# Side-chain choices for a nanobody against gastrotropin

The nanobody in this example covers a mixed surface on gastrotropin, an intracellular carrier of bile acids. A largely nonpolar stretch of helix and loop lies beside strands and turns bearing lysine, tyrosine and several small residues.

Target sequence: MAFNGKWETESQEGYEPFCKLIGIPDDVIAKGRDFKLVTEIVQNGDDFTWTQYYPNNHVVTNKFIVGKESDMETVGGKKFKGIVSMEGGKLTISFPKYQQTTEISGGKLVETSTASGAQGTAVLVRTSKKV

Starting nanobody: QVQLVESGGALVQPGGSLRLSCAASGFTDDDMAMRWYRQAPGKEREWVAGISALLFYTSYEDSVEGRFTISRDDARNTVYLQMNSLKPEDTAVYYCAAGETAGRDGDPLYWGQGTQVTVSS

Structure prediction before any mutation:
């Protein structure tokens, strides 16, 4: 419902420090600096289908039910299990060293990723417009 | 005590395929990026490919991109290098390595002992 639609990334705050903290290779960081990720979200109550369109026709689709453990996959093919919660219209998924929240703010999809490592923390804020 | 053990090195014909494995043990944490290196006789060891711990981002040396694929299975603590369309120039001892980043920059913290790959007609 509030999340339904196609969203195109228009800005990324903290991109390079975040990528370096989590160990992303420099050539991948460079390729992603100007890339406008498209995210397609279909929400039906607590059921979400979250599709991300990456370069070279690489499409990653994750389905989850709020409050239930779901099998999910990263862009790099890392499979994991997670529980997405929702409170006050904000989606949250948390791990010991990583958290992501997603919300609608000012008509934009705002994704906040926080990672922790030996040298501290880094925050990436991705803002996407509805298209 | 961290240990990296490579396996799967063999003699193959040009155009053939081979899959290398790197079994990792002794990590108290699975936050390490993993890399493959190779060293041909008389040459310096060179970075071949890397895969990050978070999200499994990959990167490749230009000469192997499109032919080699790095992957990892954290449940088995194993990293793989799938090598296709092998050429005589790929002949080398292949090493697995672990460190903070997946790219060619910076020195890895840990190294395996290597496995021999020979591509010969």
């Amino acid at each position: 419902m509030a999340f339904n639609g196609k969203w195109e990334t228009e800005s990324q705050e903290g991109y390079e420090p975040f990528c370096k903290l989590i160990g992303i290779p420099d050539d991948v960081i460079a390729k992603g600096r100007d890339f406008k990720l498209v995210t397609e979200i279909v929400q039906n109550g607590d059921d979400f289908t979250w599709t991300q369109y990456y370069p070279n026709n690489h499409v990653v689709t994750n389905k989850f039910i709020v409050g239930k453990e779901s099998d999910m996959e990263t862009v790099g093919g890392k499979k994991f299990k997670g529980i997405v919660s929702m409170e006050g219209g904000k989606l949250t998924i948390s791990f010991p060293k990583y958290q992501q929240t997603t919300e609608i703010s000012g008509g934009k999809l705002v994704e906040t990723s926080t990672a922790s490592g030996a040298q501290g923390t880094a925050v990436l804020v991705r803002t996407s417009k509805k298209v | 005590q961290v240990q990296l053990v490579e396996s799967g090195g063999a003699l193959v014909q040009p155009g053939g395929s081979l899959r290398l494995s790197c079994a990792a043990s002794g990590f108290t944490d699975d936050d390490m990026a993993m890399r493959w290196y190779r060293q041909a006789p008389g040459k310096e060891r060179e970075w071949v490919a890397g895969i990050s711990a978070l999200l499994f981002y990959t990167s490749y040396e230009d000469s192997v991109e499109g032919r080699f694929t790095i992957s990892r299975d954290d449940a088995r603590n194993t990293v793989y290098l799938q090598m296709n369309s092998l050429k005589p120039e790929d002949t080398a001892v292949y090493y697995c390595a672990a460190g903070e980043t997946a790219g060619r920059d910076g020195d890895p913290l840990y190294w395996g002992q290597g496995t021999q790959v020979t591509v010969s007609s």

All structures and outcomes here are computed rather than measured, with each effect judged by comparing the scores of predicted interfaces. Numbering runs sequentially along each chain and follows no antibody scheme. Every mutation lies in one of the nanobody's binding loops (CDR1 to CDR3) and is made on the current lead, initially the starting design.

1. Phe56 to Asp in CDR2, with Glu100 to Gln and Ala102 to Ile in CDR3, gives a poorer predicted binder. Neither this variant nor the starting design can be placed reliably on the target, so contacts offer no explanation. The mutations are dropped.

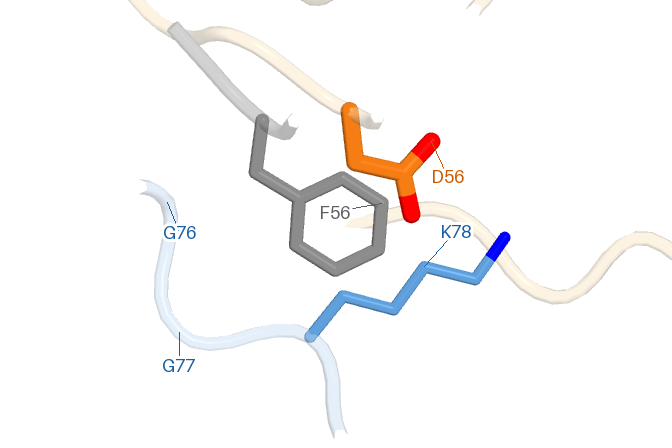
Phe56 to Asp is shown near target Gly76, Gly77 and Lys78, with the old side chain gray, the new one orange and the target residues blue. Dashes in these pictures mark polar contacts in a single prediction; some don't hold up in repeat predictions, and the text doesn't count them.

2. Leu54 to Tyr and Tyr57 to Trp in CDR2, with Gly103 to Ser in CDR3, leave the score about level. The variant does adopt a defined pose: its Tyr54 meets target Ile22, Ser103 meets target Pro25, and Trp57 lies against the target's Ile24, Val28, Tyr54 and Val75. Aromatic rings are plausible partners for this nonpolar patch, but the set brings no net advantage and is not kept.

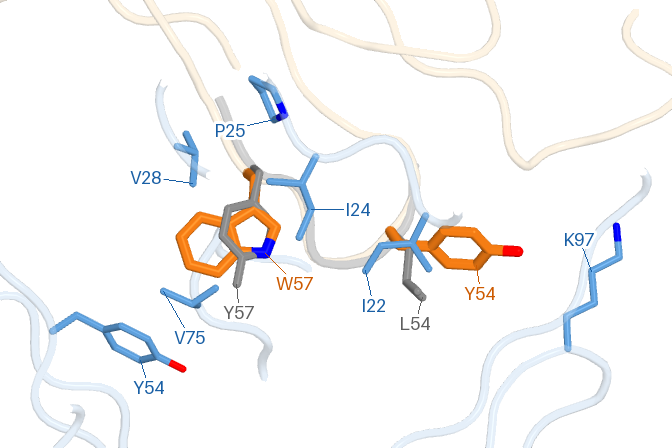
Tyr57 to Trp and Leu54 to Tyr appear among target residues including Ile22, Ile24, Val28 and Val75.

3. With Leu55 to Thr in CDR2 and Ala102 to Leu in CDR3, the design scores below the current lead. One side chain becomes smaller and more polar, the other bulkier. The pose remains uncertain and neither can be singled out, so the starting design stays.

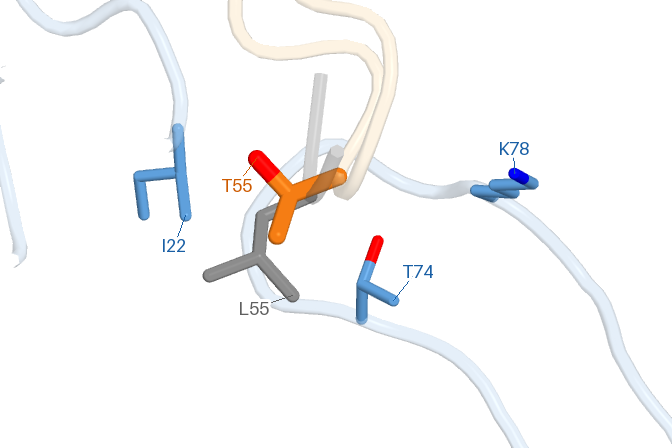
Leu55 to Thr is drawn with target Ile22, Thr74 and Lys78.

4. Asp29 to Ser in CDR1, with Phe56 to Leu and Tyr57 to Ile in CDR2, is computed to be roughly neutral. Ser29 makes no lasting contact, Leu56 rests on target Lys78, and Ile57 sits against target Ile24, Pro25 and Val28. An aliphatic side chain can thus reach much the same patch as tryptophan, but the current lead is unchanged.

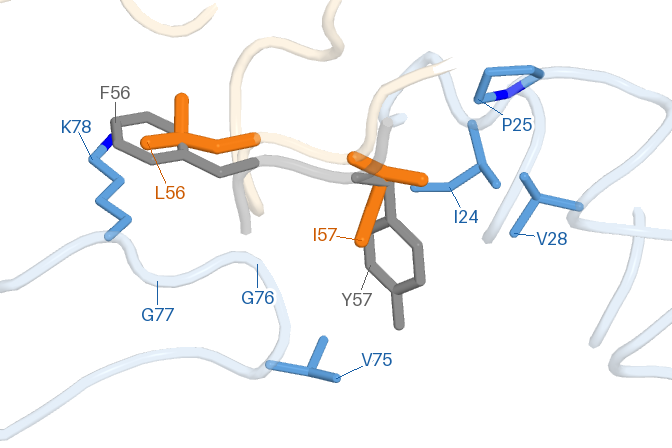
Tyr57 to Ile and Phe56 to Leu are shown with target residues including Ile24, Pro25, Val28 and Lys78.

5. Leu54 to Ile, alone in CDR2, scores about the same as the current lead. Ile54 contacts target Ile22, as tyrosine did in round 2, suggesting that this position accepts several hydrophobic shapes. The mutation is set aside.

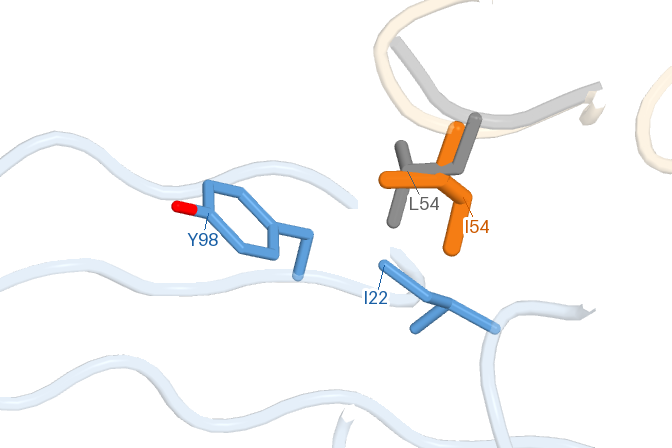
Leu54 to Ile appears beside target Ile22 and Tyr98.

6. Asp31 to Tyr in CDR1 and Ser52 to Thr in CDR2 make a better predicted binder. The pose is now defined, with Tyr31 against target Gly117 and Thr52 against target Gly23 and Ile24. Threonine keeps serine's hydroxyl and adds a methyl group that may improve packing on this loop, although either mutation could account for the gain. This variant becomes the current lead.

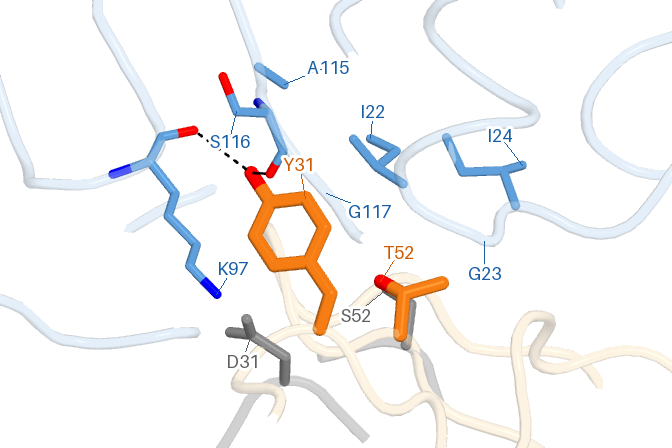
Asp31 to Tyr and Ser52 to Thr are drawn with target Ile22 through Ile24, Lys97, and Ala115 through Gly117.

7. Gly103 to Tyr in CDR3 is computed to be strongly unfavorable. Glycine only grazes target Pro25, yet replacing it leaves the nanobody without a reliable placement. The loop may need a small or flexible residue here, and glycine is retained.

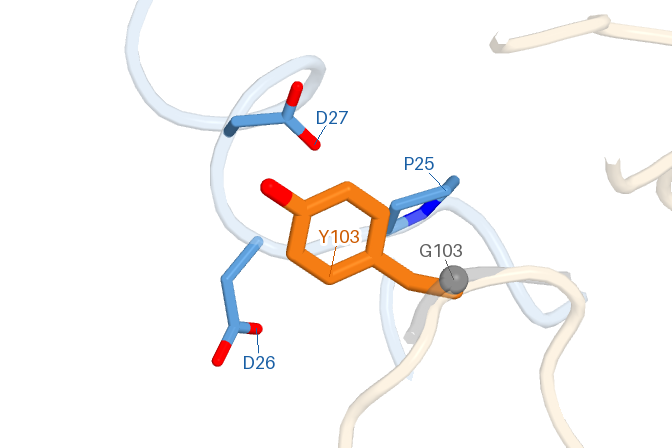
Gly103 to Tyr is overlaid on the earlier design's pose, near target Pro25, Asp26 and Asp27.

8. Pairing Tyr57 to Met in CDR2 with Gly103 to Tyr in CDR3 gives a design that is inferior by the score. Tyr57 touches target Ile24 and Val75, whereas Met57 keeps only Val75. Tyr103 now lies on target Pro25 and Asp26, so the ring can be accommodated. Binder Ser59 gains contact with Pro25 and a hydrogen bond to target Asp27, while Tyr31 leaves target Gly117. The gains apparently fail to offset the losses, and the pair is discarded.

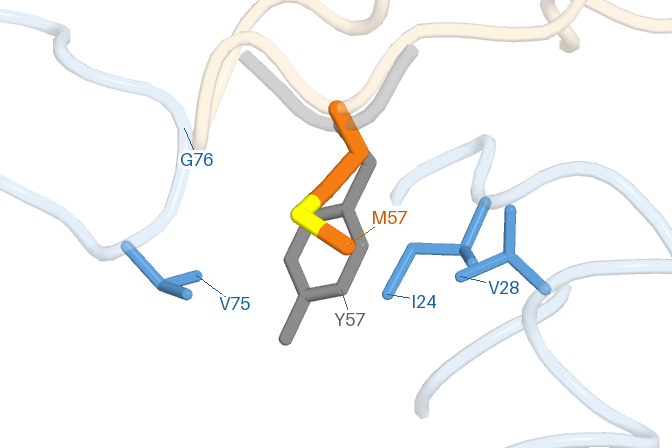
Tyr57 to Met is shown with target Ile24, Val28, Val75 and Gly76.

9. Leu55 to Tyr in CDR2 and Ala102 to Asp in CDR3 score far below the current lead. Leu55 rests on target Thr74, and its backbone hydrogen-bonds to Thr74 and Gly76. Ala102 pairs backbone to backbone with target Gly23 and touches Pro25. A bulky ring or a new charge could disturb such close approaches, but the variant's pose is too uncertain to tell. Neither is kept.

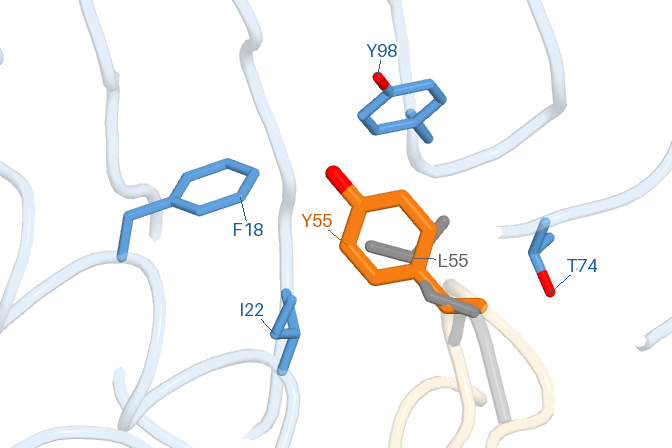
Leu55 to Tyr appears with target Phe18, Ile22, Thr74 and Tyr98.

10. Gly103 to Gln in CDR3 yields a poorer predicted binder. The light touch on target Pro25 again gives way to an unresolved pose. Since glutamine and tyrosine differ chemically, added size or lost backbone freedom is the likelier shared cause. Glycine stays.

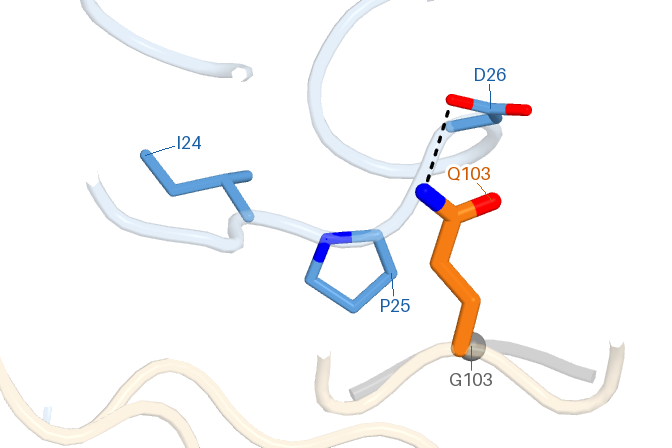
Gly103 to Gln is drawn beside target Ile24, Pro25 and Asp26.

11. Glu100 to Lys in CDR3 scores far above the current lead. Glutamate lies against target Gln119 and hydrogen-bonds to it, while lysine merely brushes target Gly23. Elsewhere, binder Asp30 gains contact with target Lys97 and a hydrogen bond to the Ala118 backbone, and Tyr31 moves from target Gly117 to Leu21. Thr52 and Tyr57 give up target Ile24 and Val75, respectively. The benefit of the charge reversal therefore seems indirect, perhaps arising from a better seating of CDR1. Lys100 is carried forward.

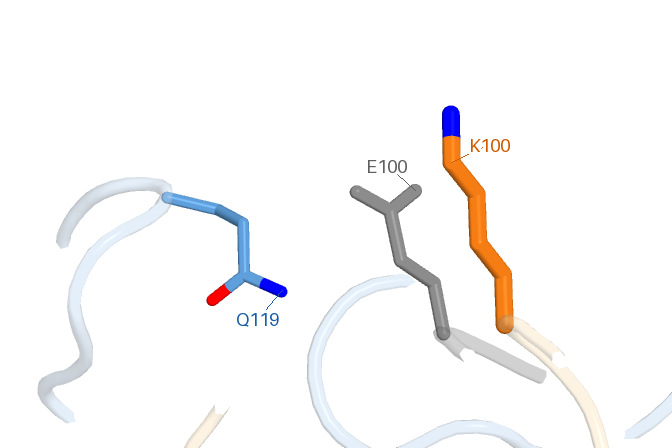
Glu100 to Lys is shown with target Gln119.

12. Asp30 to Phe in CDR1 is computed to be unfavorable. Aspartate forms a salt bridge with target Lys97 and a hydrogen bond to the Ala118 backbone. Phenylalanine can make neither and finds no steady partner. Binder Asp29 takes over the salt bridge, while Tyr31 comes to rest on Lys97, losing its hydrogen bond to that residue's backbone and its contacts with target Leu21 and Ile22. Asp30 appears to help position the loop and is retained.

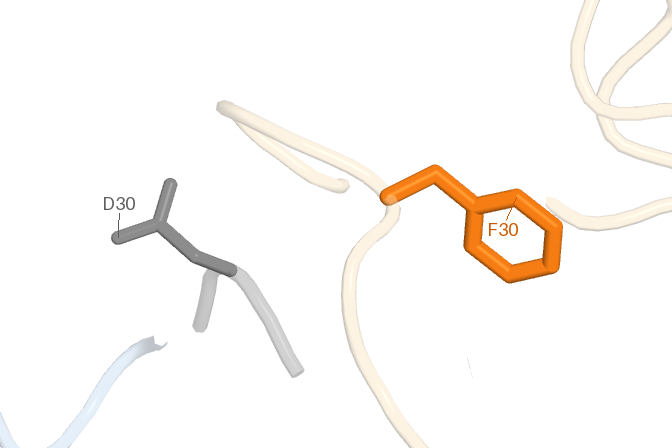
Asp30 to Phe is shown with the old binder laid onto the new pose and no target residue near enough to draw.

13. Tyr31 to Asp in CDR1, with Leu54 to Ile and Phe56 to Gln in CDR2, is superior by the score. Tyr31 contacts target Leu21, Ile22, Ala115 and Ser116 and hydrogen-bonds to the Lys97 and Ser116 backbones. The smaller Asp31 instead meets Gly117 and bonds to the Ala118 backbone. Ile54 keeps target Ile22 and trades Tyr98 for Lys97. Gln56 loses target Gly76 but stays on Lys78, adding a hydrogen bond that phenylalanine cannot make. The pose also shifts: Thr52 reaches target Ile22, Leu55 gains target Tyr98 and loses its bond to Thr74, and Asp30 gives up its Ala118 bond and its packing against Lys97. No one mutation can be credited, and all three enter the current lead.

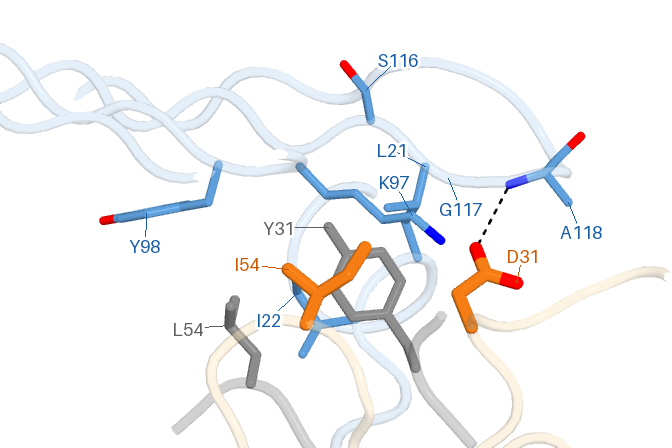
Tyr31 to Asp and Leu54 to Ile appear with target residues including Ile22, Lys97, Tyr98, Gly117 and Ala118.

14. Asp31 to Gln in CDR1 and Thr52 to Ile in CDR2 produce a much poorer predicted binder. Asp31 sits at target Gly117 and Ala118, and Thr52 at target Ile22 and Gly23, but their replacements cannot be placed with confidence. Larger side chains may crowd these loops, or the lost charge and hydroxyl may matter. The current lead stands.

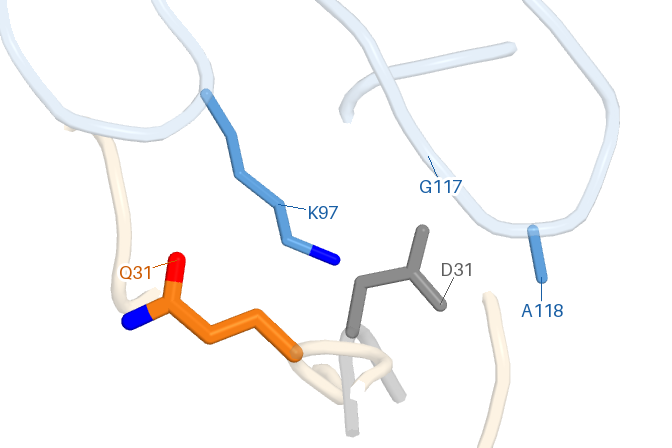
Asp31 to Gln is drawn near target Lys97, Gly117 and Ala118.

15. Thr52 to Val and Leu55 to Ile in CDR2, with Thr101 to Val in CDR3, are far inferior by the score. In the current lead, both threonines touch target Gly23, and Leu55 lies against target Ile22 and Tyr98. The variant has no dependable pose. Valine is close to threonine in shape, so the missing hydroxyls are possible causes, as is the altered branching at position 55. The set is rejected.

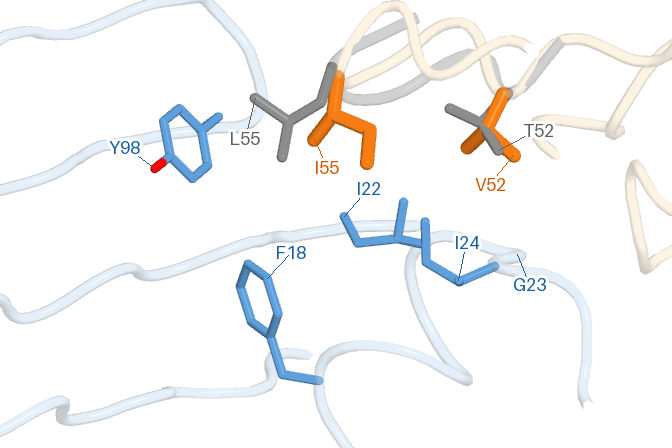
Leu55 to Ile and Thr52 to Val are overlaid on the earlier design's pose, with target Phe18, Ile22, Gly23, Ile24 and Tyr98.

The best design of the series is that of round 13, which scores far above the start and has a confidently predicted interface. It differs from the start by Ser52 to Thr, Leu54 to Ile, Phe56 to Gln and Glu100 to Lys, position 31 having returned to aspartate.

Final nanobody: QVQLVESGGALVQPGGSLRLSCAASGFTDDDMAMRWYRQAPGKEREWVAGITAILQYTSYEDSVEGRFTISRDDARNTVYLQMNSLKPEDTAVYYCAAGKTAGRDGDPLYWGQGTQVTVSS

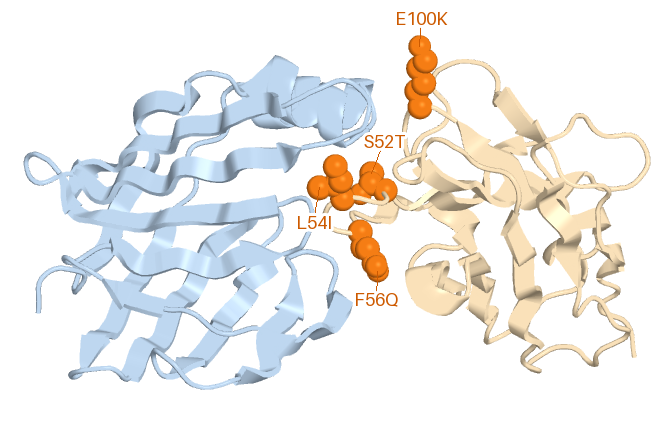
The whole final complex shows the target in pale blue and the binder in pale orange, with side chains that differ from the start as orange spheres.

Against this target, the predictions favor a hydrophobic CDR2 center with polar edges. Binder Ile54 and Leu55 cover target Ile22, Tyr57 covers Ile24 and Pro25, and the compact Thr52, Thr101 and Ala102 fit around target Gly23. At the edges, binder Asp30 forms a salt bridge with target Lys97, while Asp31, Gln56 and Asp105 hydrogen-bond to the target's Ala118 backbone, Lys78 and Asp26 backbone, respectively, the last despite the nearby like charge.

Single mutations give the clearest guidance: the predictions prefer lysine to glutamate at binder position 100, aspartate to phenylalanine at 30, and glycine to tyrosine or glutamine at 103. They also disfavor replacing Leu55 or Ala102, or putting a purely aliphatic residue at 52, although that evidence comes only from combined mutations.